Reading an antibody interface with bacterial thioredoxin

The target is a bacterial thioredoxin, a small protein that reduces disulfide bonds in other proteins.

Target sequence: MSSTPKGGTEEFIVHVTDASFDGVVTSDRPVLIDFWAPWCGPCRVIAPVLDELARELGDQVTIGKVNVDEHPGLAGRFGVQAIPQLIFFKDGTEKDRIVGAAPKREIVKRLDALRD

The binder is an antibody Fv, made of a heavy and a light variable domain.

Starting sequences: VH: QVQLVESGGGVVRPGRSLRLSCAASGFTFDYHEMNWVRQAPGKGLEWVAYIEPSGMLTYYRDSVKGRFTISRDDSKNTLYLQMNSLRTEDTAVYYCAREEFDLDEDDSVYSVMDVWGLGTTVTVSS VL: DIVMTQSPLSLSVTPGEPASISCRSSQSLLDEFGDNRLDWYLQKPGHSPQLLIYLASNRFSGVPDRFSGSGSGTEYTLKISRVEAEDVGVYYCMQSLQKPYTFGQGTKLEIK

Computed backbone of the complex, before any changes:
């Protein structure tokens, strides 16, 4: 990718709140939710990977992010005690989960399993 | 530039307490997991304790659990190790070490202790 | 705890000659993604440790290419293709798969 990112926005990433969460994960397409925080080193490492995947996969998946500092209730609801956590949903139901930062290849593998 | 400086070491009798400090500069301390690693005279390296950036998750080697407490004050860019009920086997040079996450060429995430302080010496003797 | 065992514990090498250090773990260091969570550190005389190799085989920034790491599972090797005077010190392997992080006993490298 070029060194001059357009606008600096995450135009394909959904920023999820307490209010929007259930609507976001209730989908017949795969939904990946990244539970993260700004202070989290490994969260920052995988953020560009998630941006890239959201762009590449377009409307085939939804990639959302929950800031656990802003939405601790959601973190509690899913038992998130360490971050990042990548939780995979389909039809509103958790299907899979990765605890910790993961290589792009593993994230793609989990999403592919839900698309087929 | 990126620097960790330990202090608070000294000579104490068994059963006493010491608090070690590690002053961080040249990087955003708030973003890093931090470790204490010690080295007894003439011996190898021994990991002691770990703390995540939020301060909520900590880990200890078994021999120090209940006696040592790792903590951090992000407003002061300082890591601490409170050492209570010191024993002669706690005698060592104590290093603080920054943990860093990054991606390798194959997009594998790695975590390593990339920056170490110079160490502070703790001697526990009767 | 994962026990890390290095051999040899001491090594005396003629300058320009190769050196090889072995590290064995009491259980596999492969994580769930297939990465080997084994790092190598060097502690030069009078200095604190410095990182050399991470994930078994990757050189850290600024580490000369005469250093290479290999291995998988429970068996790992650090090689120096041509030892130089600046390579003197104690080499440690460390597993970062799980807490508590554990080091090998160290291998002291000397120039003969």
């Amino acid at each position: 990718m070029s060194s001059t990112p357009k606008g600096g926005t995450e135009e394909f990433i959904v920023h999820v709140t307490d209010a929007s969460f259930d609507g976001v994960v209730t989908s017949d397409r795969p939904v990946l939710i990244d539970f993260w925080a700004p202070w989290c080193g490994p969260c920052r490492v995988i953020a560009p990977v998630l941006d890239e995947l959201a762009r590449e996969l377009g409307d085939q998946v939804t990639i959302g992010k929950v800031n656990v500092d802003e939405h601790p209730g959601l973190a509690g609801r899913f038992g998130v005690q360490a971050i990042p956590q990548l939780i995979f949903f389909k039809d509103g139901t958790e299907k899979d989960r990765i605890v910790g930062a993961a290589p792009k290849r593993e994230i793609v593998k989990r999403l592919d399993a839900l698309r087929d | 530039q990126v620097q960790l400086v330990e202090s608070g070491g000294g000579v104490v009798r068994p059963g006493r307490s010491l608090r070690l400090s590690c002053a961080a500069s040249g990087f955003t301390f708030d973003y890093h997991e931090m470790n204490w690693v010690r080295q007894a005279p003439g011996k190898g390296l021994e990991w002691v304790a770990y703390i995540e950036p939020s301060g909520m998750l900590t880990y200890y080697r078994d021999s120090v659990k209940g006696r040592f407490t790792i903590s951090r004050d992000d407003s002061k860019n300082t890591l601490y190790l409170q050492m209570n009920s010191l024993r002669t086997e706690d005698t060592a040079v104590y290093y603080c070490a920054r943990e860093e996450f990054d991606l390798d060429e194959d997009d594998s995430v790695y975590s390593v202790m990339d920056v170490w302080g110079l160490g502070t010496t703790v001697t526990v003797s009767s | 705890d994962i026990v890390m065992t290095q051999s040899p514990l001491s090594l005396s090498v003629t300058p320009g000659e190769p050196a090889s250090i072995s590290c064995r773990s009491s259980q596999s260091l492969l994580d769930e993604f297939g990465d080997n969570r084994l790092d190598w550190y060097l502690q030069k005389p009078g200095h604190s440790p410095q990182l050399l190799i991470y994930l078994a085989s990757n050189r850290f920034s600024g580490v000369p290419d005469r250093f290479s790491g290999s291995g998988s599972g429970t068996e790992y090797t650090l090689k120096i293709s041509r030892v130089e005077a600046e390579d003197v010190g104690v080499y440690y392997c460390m597993q970062s798969l799980q807490k508590p992080y554990t080091f090998g006993q160290g291998t002291k490298l000397e120039i003969k």

The site on the target runs from a loop bearing W39 into a helix bearing P42, R44 and V45, and takes in a second stretch from A101 to E106. Numbering is sequential along each chain and follows no antibody scheme. All structures and binding effects here are computed rather than measured, and may be mistaken. Each mutant is built on and compared with the reference, the best design so far, which at first is the starting design.

Q: Would heavy P53L/S54L be preferred over the reference for engaging the target?

A: No, the reference is predicted to bind better. In the reference, both CDR-H2 residues rest against target W39. Leucines add bulk, and losing proline frees the backbone, which may spoil that fit. The mutant cannot be placed reliably on the target, so its contacts are unknown.

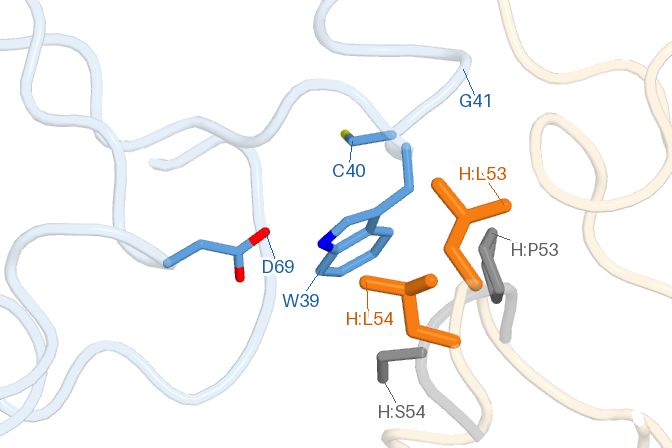
Heavy P53L/S54L is laid onto the earlier pose near target W39 and D69, with old side chains gray, new ones orange and target residues blue. The close-ups each come from a single predicted structure, whose polar contacts are dashed; the text counts only contacts that most of the models share.

Q: If heavy P53L/D102F went into the binder, would the complex be more or less stable?

A: Less stable, by prediction. Heavy P53 is again taken from beside target W39, while heavy D102 in CDR-H3, which only grazes target V45, becomes a large aromatic. No dependable structure emerges, and neither substitution can be blamed alone.

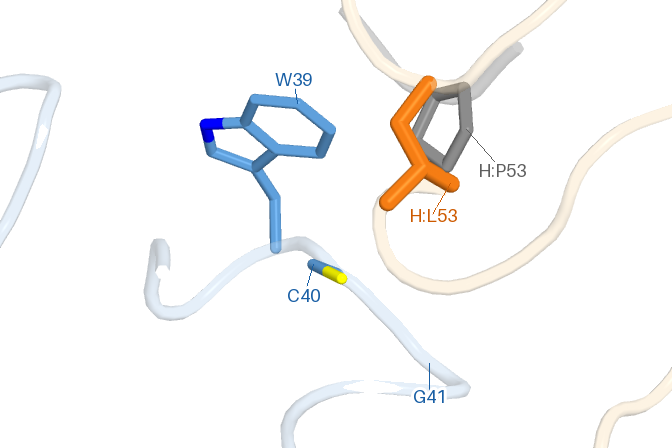
Heavy P53L is laid onto the earlier pose beside target W39, C40 and G41.

Q: What does heavy Y31M/P53W do to the interaction?

A: It is predicted to loosen it. Heavy Y31 in CDR-H1 lies against target W39 and R44, and heavy P53 also meets that tryptophan. Removing one aromatic ring while adding a larger one nearby may disturb the patch, although the new arrangement is uncertain.

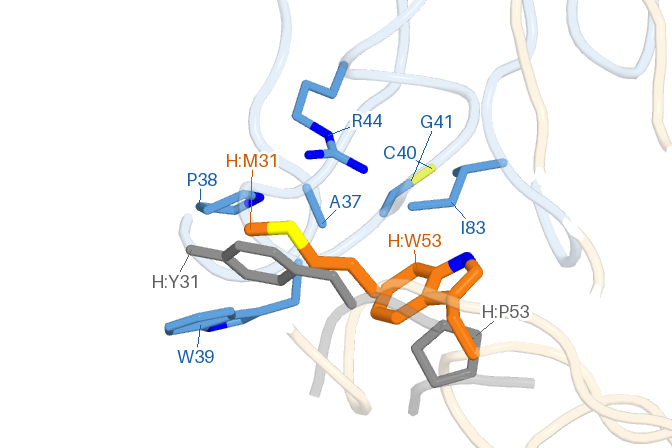
Heavy Y31M/P53W is shown with target P38, W39 and R44.

Q: Would heavy F101S with light F33Y make the binder better?

A: Probably not; predicted binding is worse. Heavy F101 covers target P42, a nonpolar contact that a small, polar serine is unlikely to replace. Light F33 in CDR-L1 nestles among target I98, A102, P103 and E106, with a backbone hydrogen bond to R105, and tyrosine would need room for a hydroxyl. Where either replacement sits is unresolved.

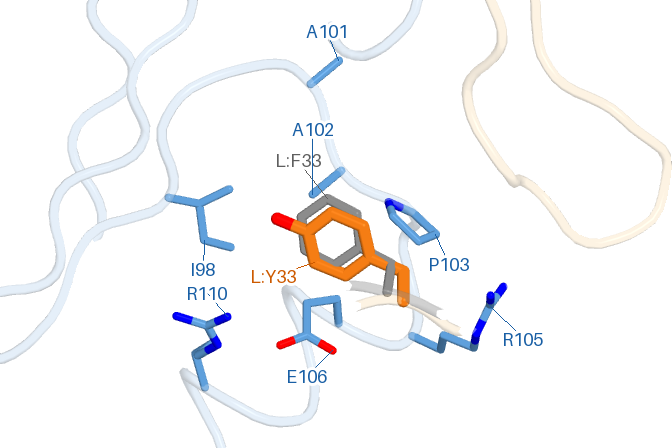
Light F33Y is shown among target I98, A102, P103 and E106.

Q: What is the binding outcome of heavy D30S with light D35I?

A: Improved binding is predicted. Heavy position 30 only brushes target W39 before and after. Light D35 gives up a salt bridge with target R105, and the isoleucine scarcely reaches target P103. These contacts do not explain the gain. Both substitutions enter the reference.

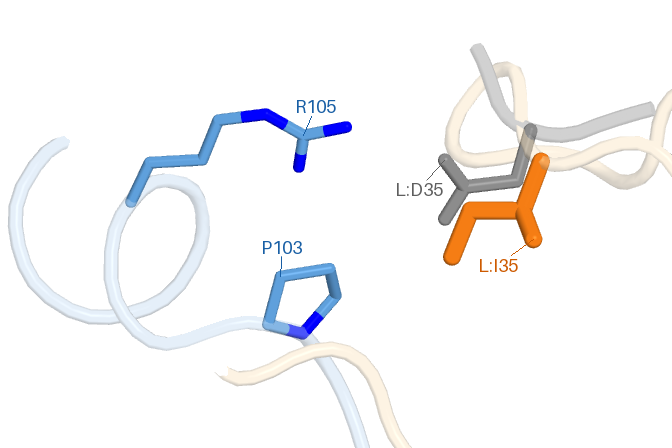
Light D35I is shown near target P103 and R105.

Q: Would heavy P53R/V109Y be preferred over the reference?

A: No, the reference is predicted to bind far better. Heavy V109 in CDR-H3 fits against target V45 and A101, where tyrosine may be too large. A long, charged arginine also replaces the compact proline at target W39. Without a trustworthy model of the complex, both remain suspects.

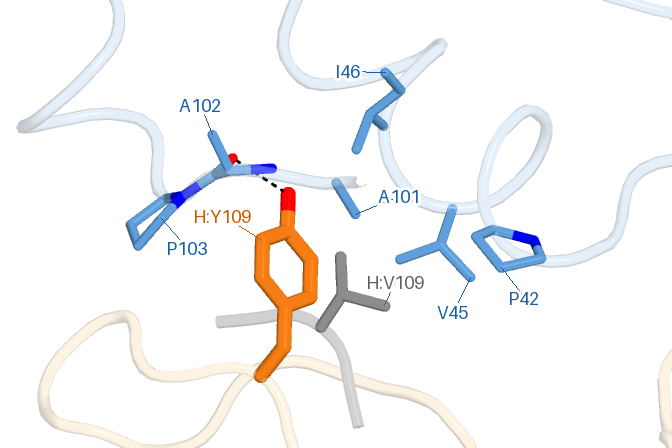
Heavy V109Y is shown with target P42, V45 and A101.

Q: With heavy D102G, would the complex be more or less stable?

A: More stable, as computed. Aspartate and glycine both make only glancing contact with target V45, so new packing is not the explanation. Glycine may let CDR-H3 bend more comfortably, or spare it a charge beside a nonpolar surface. The substitution is carried forward.

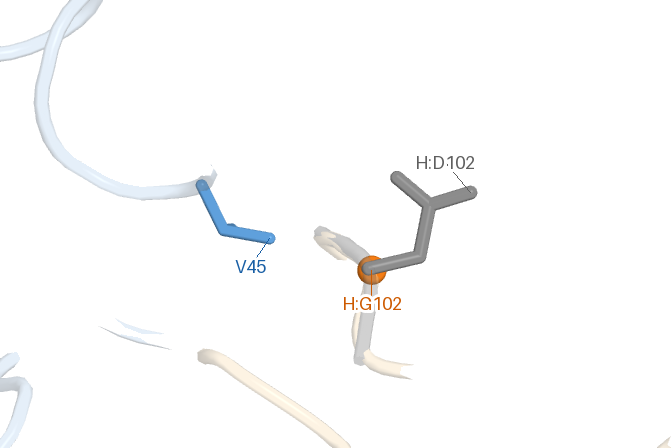
Heavy D102G is shown beside target V45.

Q: How does heavy Y31Q/L103Y affect the interaction?

A: It loosens the modelled interaction. Heavy Q31 hydrogen-bonds to target R44 but loses the tyrosine's packing on W39 and R44. Heavy Y103 keeps the leucine's contact with target V45, reaches I46, V49 and P103, and hydrogen-bonds to the A102 backbone.

Elsewhere, heavy S54 settles on target W39, heavy E100 forms a salt bridge with target R44, and heavy D107 no longer sits close to the like charge of target E52. Heavy V109, however, loses target V45. The lost packing may outweigh all the additions: a busier interface need not be a better one.

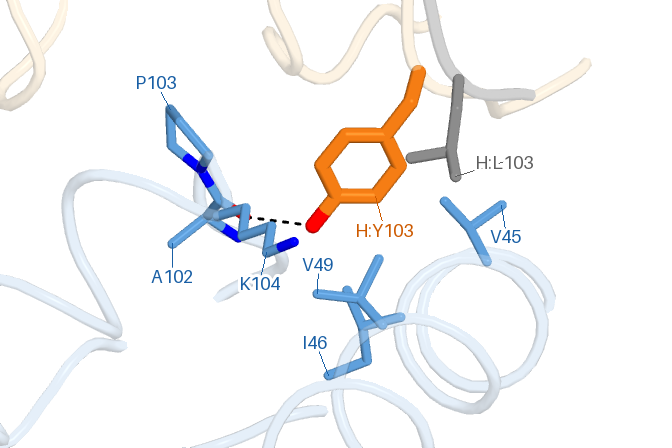
Heavy L103Y is shown with target V45, I46, V49, A102 and P103.

Q: Would heavy P53L with light F33M improve the binder?

A: Probably not; it looks far worse in the prediction. The proline at target W39 and the aromatic ring at target A102 and P103 both give way to flexible side chains. This may weaken both sides of the interface together, though no clear binding geometry is available to confirm it.

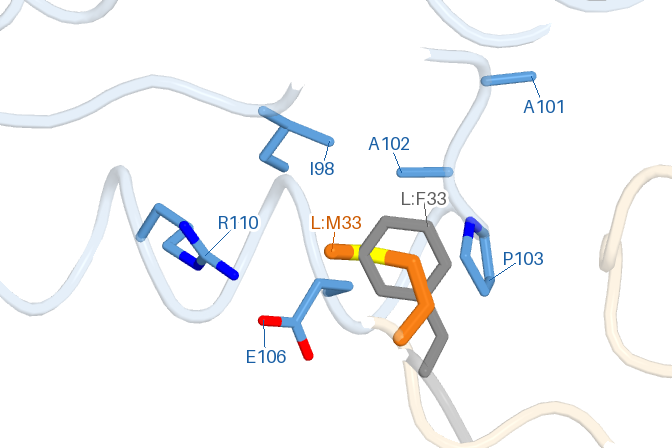
Light F33M is shown among target I98, A102, P103 and E106.

Q: How would you characterise the outcome of heavy Y31W/S54R?

A: Predicted binding improves. The broader ring of heavy W31 keeps target W39 and R44 and extends to P38. Heavy S54 has no lasting contact in this reference, whereas arginine lies along target W39 and forms a salt bridge with D69. Fuller coverage of this loop plausibly helps, though the credit cannot be divided here. Both substitutions join the reference.

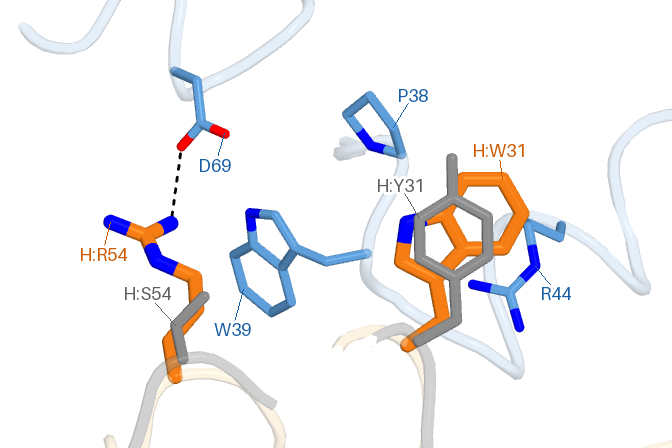
Heavy Y31W/S54R is shown with target P38, W39, R44 and D69.

Q: Would heavy R54E/V109L engage the target better than the reference?

A: No, the reference is expected to bind better. Heavy E54 still leans on target W39, but loses the salt bridge and may be repelled by target D69. Heavy L109 retains target V45 and A101 and adds P42. Either the reversed charge or the extra bulk could be responsible.

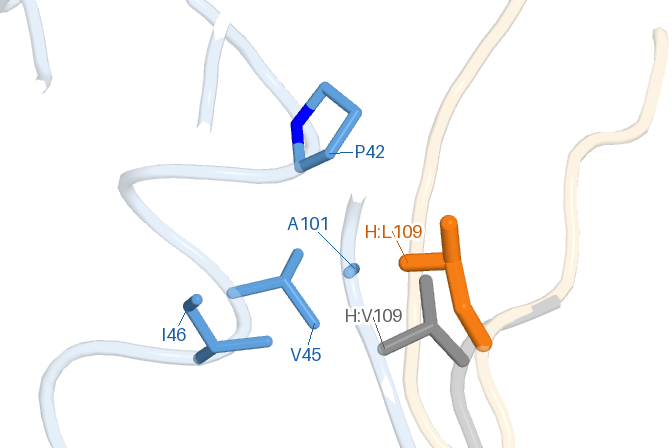
Heavy V109L is shown with target P42, V45 and A101.

Q: If heavy E33R/P53N went in, would the complex be more or less stable?

A: Much less stable, by prediction. Heavy E33 has no consistent target contact, and arginine merely skims target P42. Heavy N53 trades the proline's packing on target W39 for a hydrogen bond to its backbone, and heavy M56 loses contact with that tryptophan. A polar bond may be poor compensation for proline's shape and rigidity, but the charge reversal could also contribute.

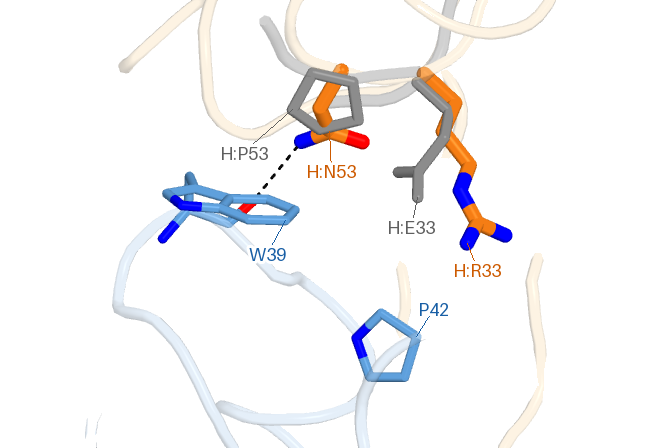
Heavy E33R/P53N is shown with target W39 and P42.

Q: What does heavy L103W do to the interaction?

A: It is predicted to weaken it. Leucine rests on target V45, while tryptophan spreads across V45, I46 and V49. Meanwhile heavy M56 comes away from target W39. This substitution stands alone, suggesting that a large ring here shifts the overall fit despite covering more of the helix.

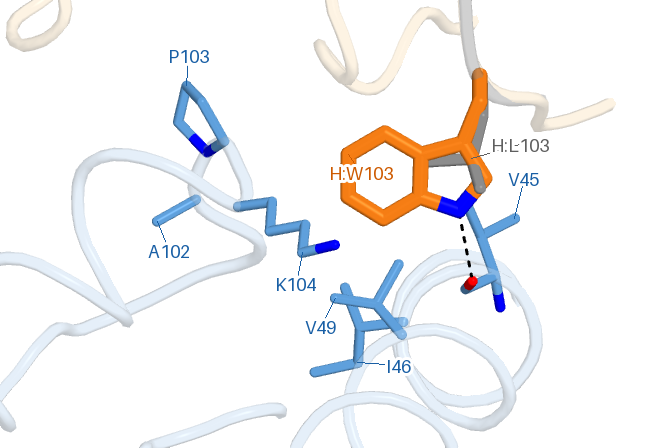
Heavy L103W is shown against target V45, I46 and V49.

Q: Would heavy M56T make the binder better?

A: Probably not; predicted binding looks unchanged. Methionine in CDR-H2 reaches target W39, and the shorter threonine makes no steady contact. That contact appears dispensable, so its loss in the previous two mutants is unlikely to explain their results. The reference keeps methionine.

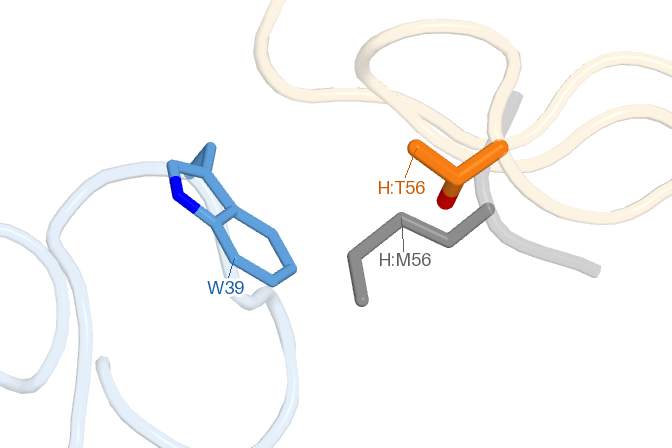
Heavy M56T is shown near target W39.

Q: What is the binding outcome of heavy G102D/L103F?

A: Predicted binding is greatly impaired. Heavy position 102 still only grazes target V45, while heavy F103 adds target V49 to the leucine's contact with V45. The mutant undoes the favorable glycine substitution and puts another aromatic at position 103. Both may cost something, though the contacts do not explain so large a drop.

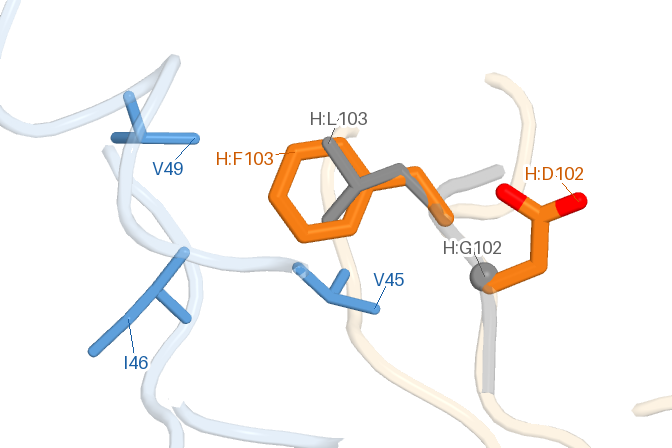
Heavy G102D/L103F is shown with target V45, I46 and V49.

Q: Would heavy R54L be preferred over the reference?

A: No; neither is predicted to bind better. Leucine preserves the packing on target W39 and gives up the salt bridge with D69. That bridge therefore seems optional when a nonpolar side chain covers the tryptophan. Arginine stays in the reference.

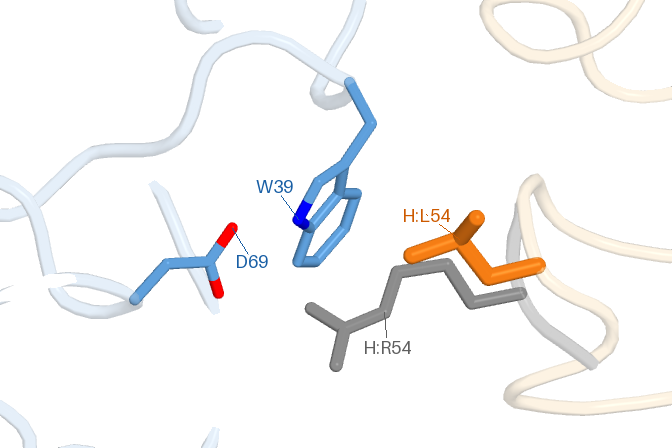
Heavy R54L is shown with target W39 and D69.

Q: With heavy W31D/D107W, would the complex be more or less stable?

A: Less stable, as modelled. Heavy D31 still contacts target R44 and gains a salt bridge with it, but leaves P38 and W39. In CDR-H3, heavy W107 keeps target V49 and K104, replaces a like-charge encounter with E52 by packing, and adds a backbone-to-backbone hydrogen bond with K104. Heavy L103 gains target V49, and heavy M56 loses target W39. Losing the ring at heavy position 31 is a plausible cause, though it is not tested alone.

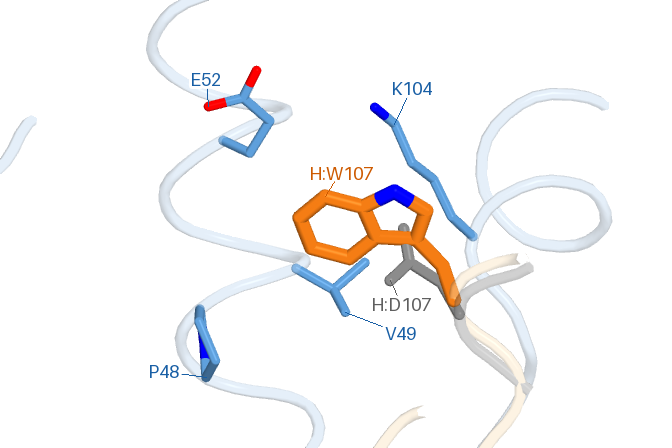
Heavy D107W is shown with target V49, E52 and K104.

The best design of the series carries heavy D30S/Y31W/S54R/D102G and light D35I. It is predicted to bind far better than the start, and its interface is modelled with moderate confidence.

Final sequences: VH: QVQLVESGGGVVRPGRSLRLSCAASGFTFSWHEMNWVRQAPGKGLEWVAYIEPRGMLTYYRDSVKGRFTISRDDSKNTLYLQMNSLRTEDTAVYYCAREEFGLDEDDSVYSVMDVWGLGTTVTVSS VL: DIVMTQSPLSLSVTPGEPASISCRSSQSLLDEFGINRLDWYLQKPGHSPQLLIYLASNRFSGVPDRFSGSGSGTEYTLKISRVEAEDVGVYYCMQSLQKPYTFGQGTKLEIK

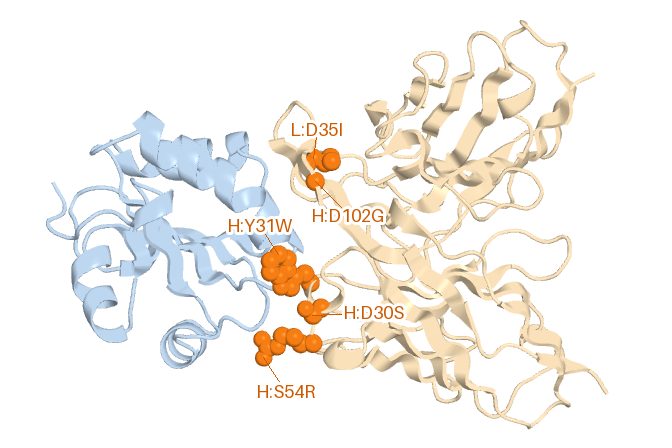
The whole final complex shows the target in pale blue and the binder in pale orange, with side chains that differ from the start as orange spheres.

The predictions favor a binder that surrounds target W39, using a broad aromatic at heavy 31, proline at heavy 53, and arginine or leucine at heavy 54. Every mutant lacking that proline fares worse, although each also carries a second substitution. The contact from heavy M56 and the salt bridge to target D69 appear optional.

Along the target helix around P42 and V45, the favored combination is heavy F101, a flexible G102, and the modest aliphatic side chains of L103 and V109. Light F33 supplies a ring against target A102, P103 and E106. Serine at heavy 30 and isoleucine at light 35 are jointly preferred to aspartates. Of these preferences, only those at heavy 102 and 103 have support from single substitutions.

The predictions argue against aromatics at heavy 103 and aspartate at heavy 102, and more tentatively against acidic residues at heavy 31 or 54. They also discourage trading the packing on target W39 for extra hydrogen bonds or salt bridges.